Minibinder mutants against a Micrococcales stress-response A/B barrel domain-containing protein

The binder covers a helical stretch near the C-terminal end of this A/B barrel protein, along with the neighbouring strands and loops. The surface mixes nonpolar side chains with acidic and basic ones. Every structure and binding outcome here is computed, not measured.

Target: MIAHVAVFTFGPEMTEERTEALAVELRAMALRIPSIKRYTAGPNLRMRPGGADFGVVAVLEDQAGIDAYLDSPDHVDLVTTSIAPFLVQRQAVQVELPDDWAPLWEG

Starting binder, 91 residues, the first lead: SYIIFRRQIRAARRMIRNLRRYQRRLSRRDASDDDSSDDSRRERRRLRRALREAERLLREAVRALRGGASDESILRILRRAFRRILRFDYV

In silico complex, binder last:
Amino acid sequence: MIAHVAVFTFGPEMTEERTEALAVELRAMALRIPSIKRYTAGPNLRMRPGGADFGVVAVLEDQAGIDAYLDSPDHVDLVTTSIAPFLVQRQAVQVELPDDWAPLWEG
Amino acid sequence: SYIIFRRQIRAARRMIRNLRRYQRRLSRRDASDDDSSDDSRRERRRLRRALREAERLLREAVRALRGGASDESILRILRRAFRRILRFDYV
Repeated sequence: MIAHVAVFTFGPEMTEERTEALAVELRAMALRIPSIKRYTAGPNLRMRPGGADFGVVAVLEDQAGIDAYLDSPDHVDLVTTSIAPFLVQRQAVQVELPDDWAPLWEG
Repeated sequence: SYIIFRRQIRAARRMIRNLRRYQRRLSRRDASDDDSSDDSRRERRRLRRALREAERLLREAVRALRGGASDESILRILRRAFRRILRFDYV
């Protein structure tokens, strides 16, 4: 499995209200894209200083799943209308999630 | 509306500038490296092609905006431009 992790830095026109709406819109979008196995999005919790403003974690099976997500019309539309106008910088990475990925400690 | 599309065009231009800086860094790195891989050369070609296509689409979007085209027409052009730009994780 693959984790697609994206982080975003926004300009001053990206208000707290718009940021909250973006998180809602992204979660709704993810429900319409069958290749997405798990999804979360939201503002940086600011537990440490100096980070990006917003993050997305998406779990997909393989390369075809990544392409179906990122190239989907729903995703392109949302980025074009709700992200790009406010965006200063975006970076992303795809990280392998092993099949035996389990908690390191029993809860 | 006109203001929203101007913001989107400015954002796309900013992303293209960032990709051009990245393109220049890749060229410098490969020039100082004895061996460049086929994957590195393919990535540079994909980036060059995507930048050309995105720039053409942005010029088309500007013409459509100035010419009073419908919101749907302008948005369609911008979606195509962003699709080329956003294939790269560095913007």

By the model's reckoning, D89L is a weaker binder than the current lead. Asp89, in the binder's tail, lies against target Ala92 and hydrogen-bonds to Gln94. Leucine cannot make that side-chain bond, but the mutant cannot be placed reliably, so the cause stays open.

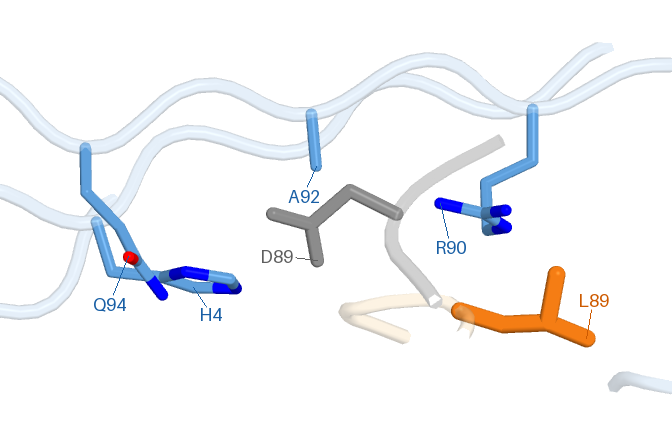
D89L near target Ala92 and Gln94, with the old side chain gray, the new one orange and target residues blue. Throughout, dashed lines are the polar contacts of just the one model drawn; the text counts only contacts that most of the models share.

Three mutations are made together: R7N, Q8Y and Y90W. The predicted outcome is a large decline. In the lead's first helix, Arg7 pairs with target Glu13 and Gln8 hydrogen-bonds to the backbone of target Thr80; the tail's Tyr90 only grazes the target. The mutant has no dependable placement, and no one mutation can be blamed.

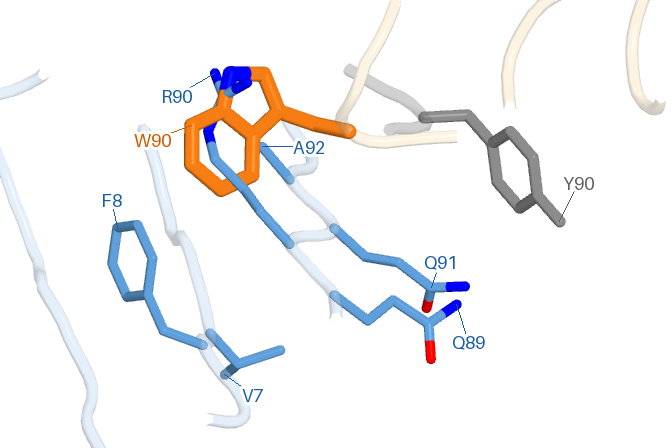
Y90W, laid onto the lead's pose, near target Gln89, Arg90 and Gln91.

Against the target, R7K is predicted to perform on a par with the current lead. Lysine keeps the salt bridge to target Glu13 and sheds arginine's close approach to the like-charged target Arg18, without clear gain. The lead stays.

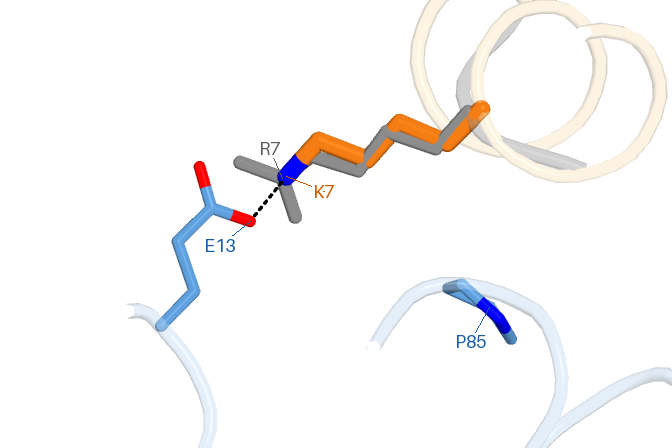
R7K beside target Glu13 and Pro85.

Looked at L78K, R79Q and R83F today. Predicted call: sharply reduces binding. Of these third-helix residues, only Arg79 is well engaged, resting on target Val76 and forming a salt bridge with Asp77. Losing that charge is a plausible cost, though the mutant's docking is too uncertain to tell.

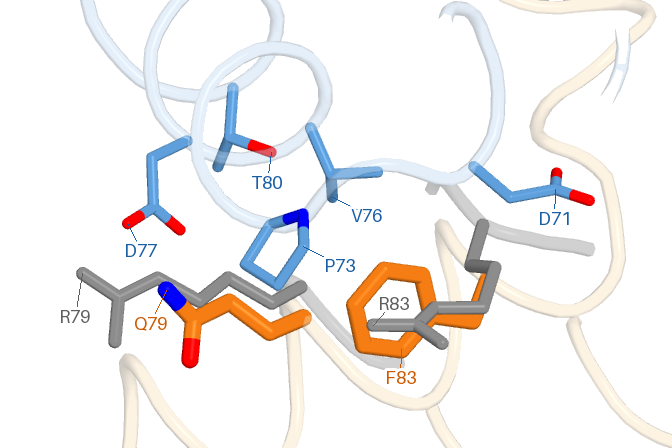
R79Q and R83F, laid onto the lead's pose, near target Asp71, Val76 and Asp77.

In the R14E, F82L, L86Y mutant, modelled recognition of the target is far poorer. Binder Arg14 hydrogen-bonds to the backbone of target Leu87, while binder Phe82 sits on target Thr80 and Ala84, and binder Leu86 on target Val79. Reshaping both nonpolar side chains may spoil their fit, but no trustworthy complex emerges.

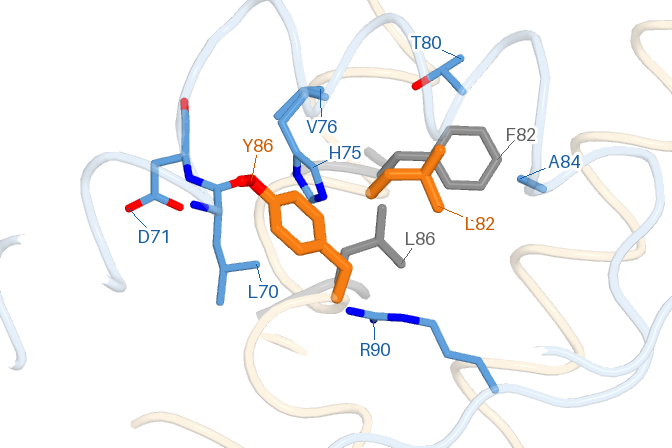
F82L and L86Y near target Val76, Thr80 and Ala84.

The model makes R79E, F88H, V91I a much weaker binder than the current lead, and cannot settle its position. Glutamate at binder position 79 would face target Asp77 with a like charge. That is only one suspect, since binder Phe88 also brushes target Arg90, and binder Val91 holds that residue through packing and a backbone hydrogen bond.

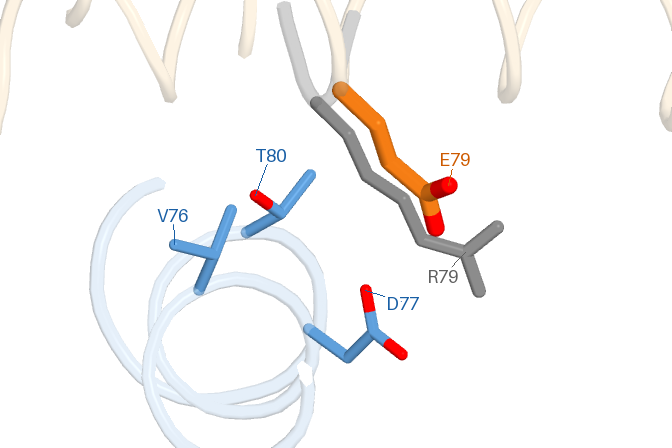
R79E near target Val76, Asp77 and Thr80.

The binder receives R14M, D89E and Y90M. The predicted outcome is an improvement, and this becomes the current lead. Binder Met14 trades a hydrogen bond for packing against target Leu87 and Gln89. Binder Glu89 loses the bond to target Gln94 and, like Met90, only skims the strand.

The pose also shifts. Binder Arg7 and Gln8 settle against target Pro85, and Arg7 packs against target Glu13 and clears Arg18, while binder Met15 loosens from target Ala84 and Leu87. The gain may come from this reseating and cannot be assigned to one mutation.

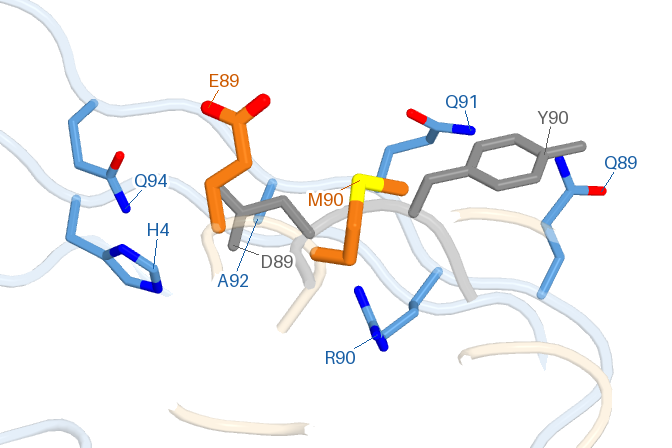
D89E and Y90M along target Arg90, Ala92 and Gln94.

M90P is expected to perform about as well as the current lead. Methionine lightly touches target Ala92; proline lightly touches target Arg90, Gln91 and Ala92, and binder Glu89 gains a hydrogen bond to target Gln94. Position 90 seems to contribute little in this pose, and Met90 stays.

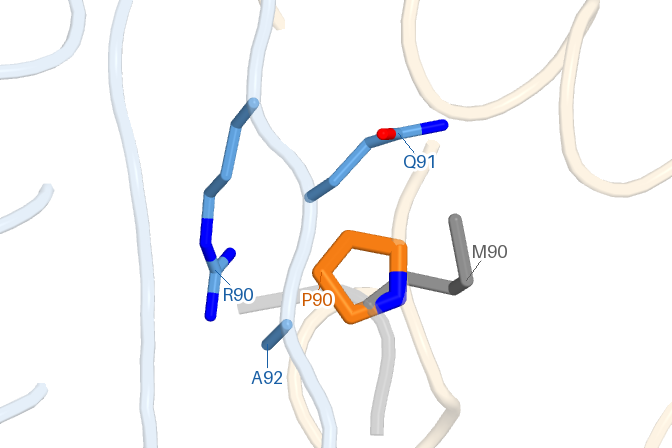
M90P beside target Arg90, Gln91 and Ala92.

Next, R79Q, E89K and M90F. Predicted call: greatly reduces binding. The mutant gives up the charge that pairs with target Asp77, reverses a charge in the tail and adds a ring near target Ala92. With no credible docking, these effects cannot be separated.

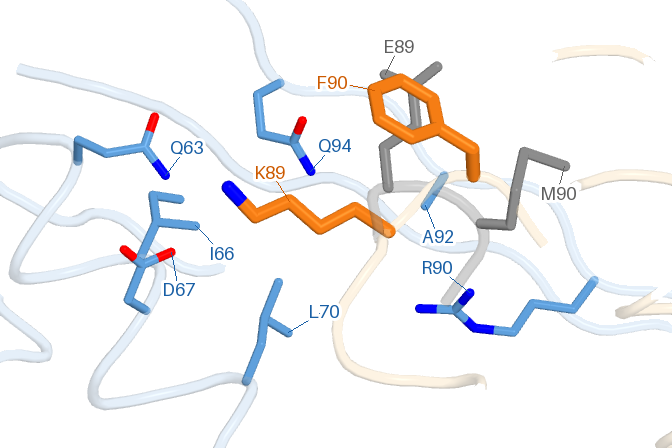
E89K and M90F near target Leu70, Arg90, Ala92 and Gln94.

With M15W, R79Q and R87L, computed recognition is far poorer. Binder Met15 makes only glancing contact, but binder Arg79 and Arg87 form salt bridges with target Asp77 and Asp71. Neutralizing both plausibly weakens attraction to this acidic stretch, although the mutant's position is unresolved.

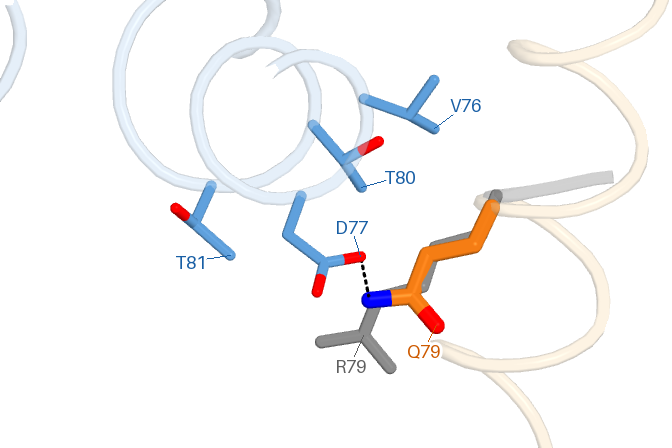
R79Q near target Val76, Asp77, Thr80 and Thr81.

By the model's reckoning, L78Q, R87H, V91Q binds far more weakly than the current lead. Binder Leu78 grazes target Thr80, and binder Val91 leans on target Arg90; both turn polar. Mostly neutral histidine is also a poor substitute in the salt bridge to target Asp71. No reliable complex distinguishes these explanations.

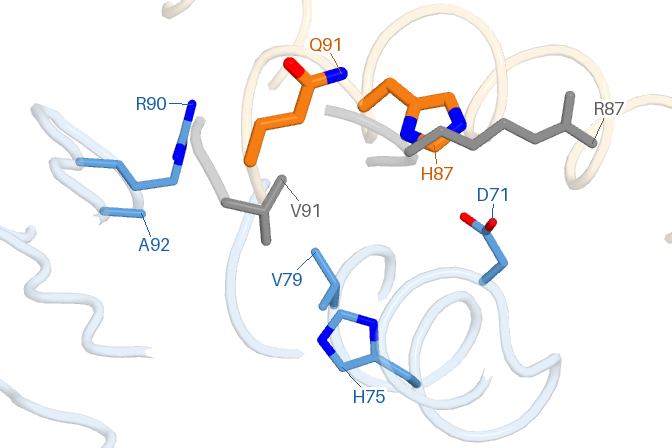
R87H and V91Q near target Asp71, Val79 and Arg90.

One mutation is made: L86I. The predicted outcome is a decline. Both side chains, in the binder's third helix, rest on target Val76 and Val79, so the contacts do not explain it. Isoleucine branches closer to the backbone and may suit the helix less well.

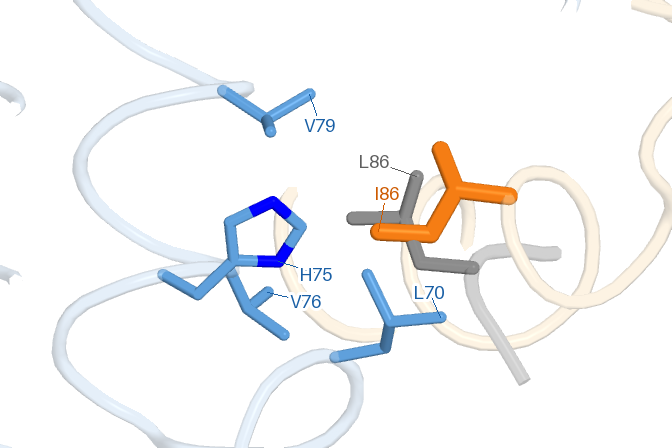
L86I against target Val76 and Val79.

Against the target, Q8N is predicted to perform far worse than the current lead. Binder Gln8 hydrogen-bonds to the backbone of target Thr80 and lies against Pro85. Asparagine offers the same amide on a chain one carbon shorter, and the model finds no convincing placement. Reach probably matters here.

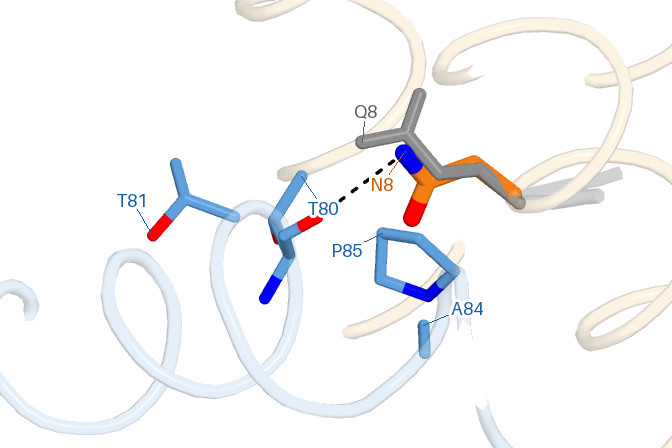
Q8N near target Thr80 and Pro85.

Looked at R7L, R79K and V91F together. Predicted call: enhances binding, making this the current lead. Binder Leu7 loses the salt bridge but still packs against target Glu13 and Pro85. Binder Lys79 preserves the bridge to target Asp77. Where valine packed only against target Arg90, binder Phe91 also reaches target Phe8, Val79, Ile83 and Leu87, and its backbone hydrogen-bonds to target His4.

Elsewhere, binder Ile4 meets target Phe86 and binder Met90 meets target Ala92, while binder Met14 leaves target Leu87. Burying the ring among nonpolar residues is an attractive explanation, but V91F is not tested alone.

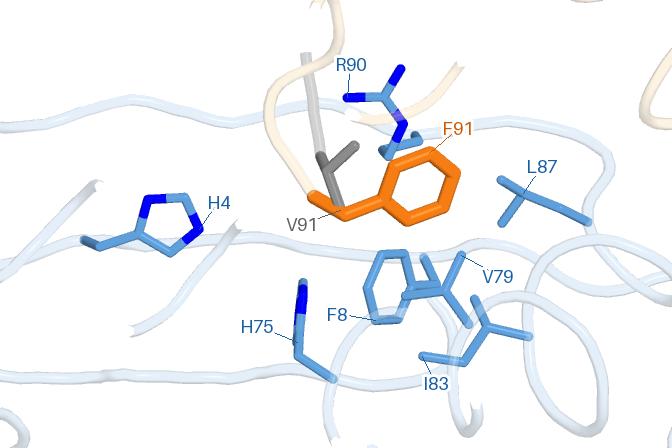
V91F among target Phe8, Val79, Ile83, Leu87 and Arg90.

In the E89M mutant, modelled recognition is better, and it takes over as the current lead. Binder Glu89 had come to form a salt bridge with target Arg90; methionine merely brushes target Leu70 and Arg90, and binder Phe91 loses its bond to target His4. These contacts do not account for the gain. A flexible, uncharged side chain may let the tail settle more comfortably.

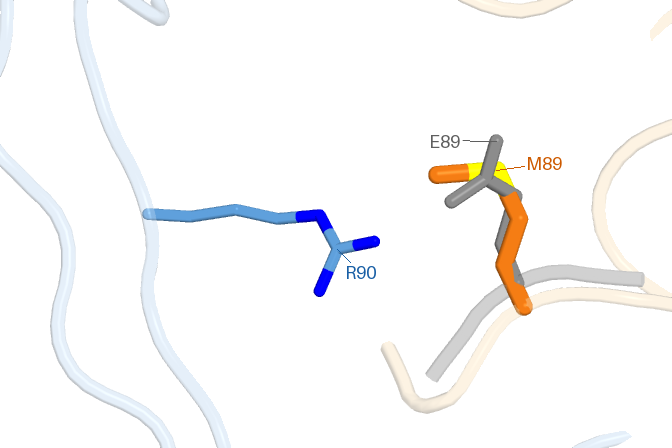
E89M beside target Arg90.

The model rates L75Y, L78F, M90F a far weaker binder than the current lead. Binder Tyr75 keeps leucine's contact with target Thr81 and adds Thr80 and a hydrogen bond to Asp77, while binder Lys79 loses its packing on target Thr80. Binder position 78 remains marginal. Binder Phe90 retains the backbone bond to target Arg90, and Met89 gains one, but the ring packs only on target Gln94, where Met90 also covered Ala92 and Val93. The lost packing may outweigh the new bonds.

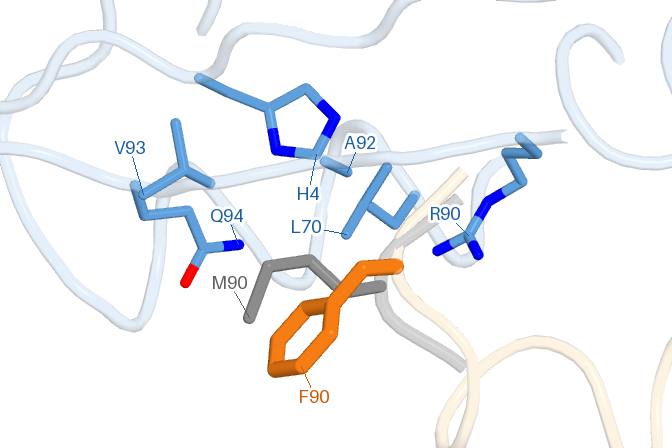
M90F near target Arg90, Ala92, Val93 and Gln94.

The best design overall carries R7L, R14M, R79K, D89M, Y90M and V91F. It is predicted to bind far better than the start, with a confidently modelled interface.

Final binder: SYIIFRLQIRAARMMIRNLRRYQRRLSRRDASDDDSSDDSRRERRRLRRALREAERLLREAVRALRGGASDESILRILKRAFRRILRFMMF

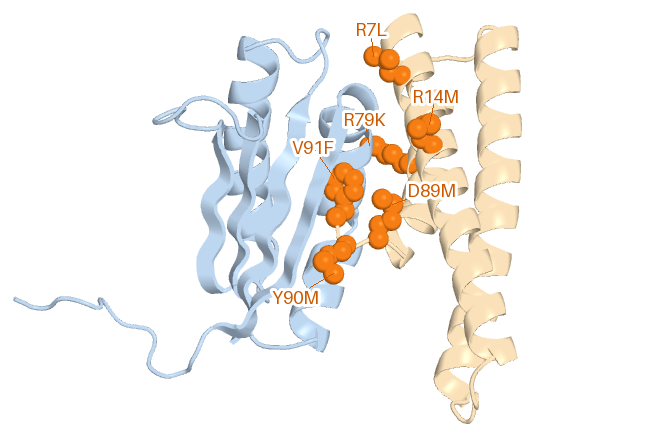
The final complex, with the target pale blue, the binder pale orange and side chains that differ from the start as orange spheres.

The predictions favor a mostly nonpolar interface with a few polar anchors. In the binder's first helix, Ile4, Leu7 and Ala11 cover target Phe86, Pro85 and Ala84, and position 8 wants glutamine's reach to the target Thr80 backbone. In the third helix, Leu75, Phe82 and Leu86 cover target Thr81, Thr80, Ala84, Val76 and Val79, with a positive side chain at 79 facing target Asp77. In the tail, they favor methionine at 89, Met90 along the target strand, and an aromatic ring at 91 among target Phe8, Val79, Ile83 and Leu87.

They disfavor shortening binder Gln8, isoleucine at 86 and, in the starting context, leucine at 89. Removing the positive charge at 79 and adding rings at 75, 78 and 90 also look unwise, though that evidence comes only from combined mutations.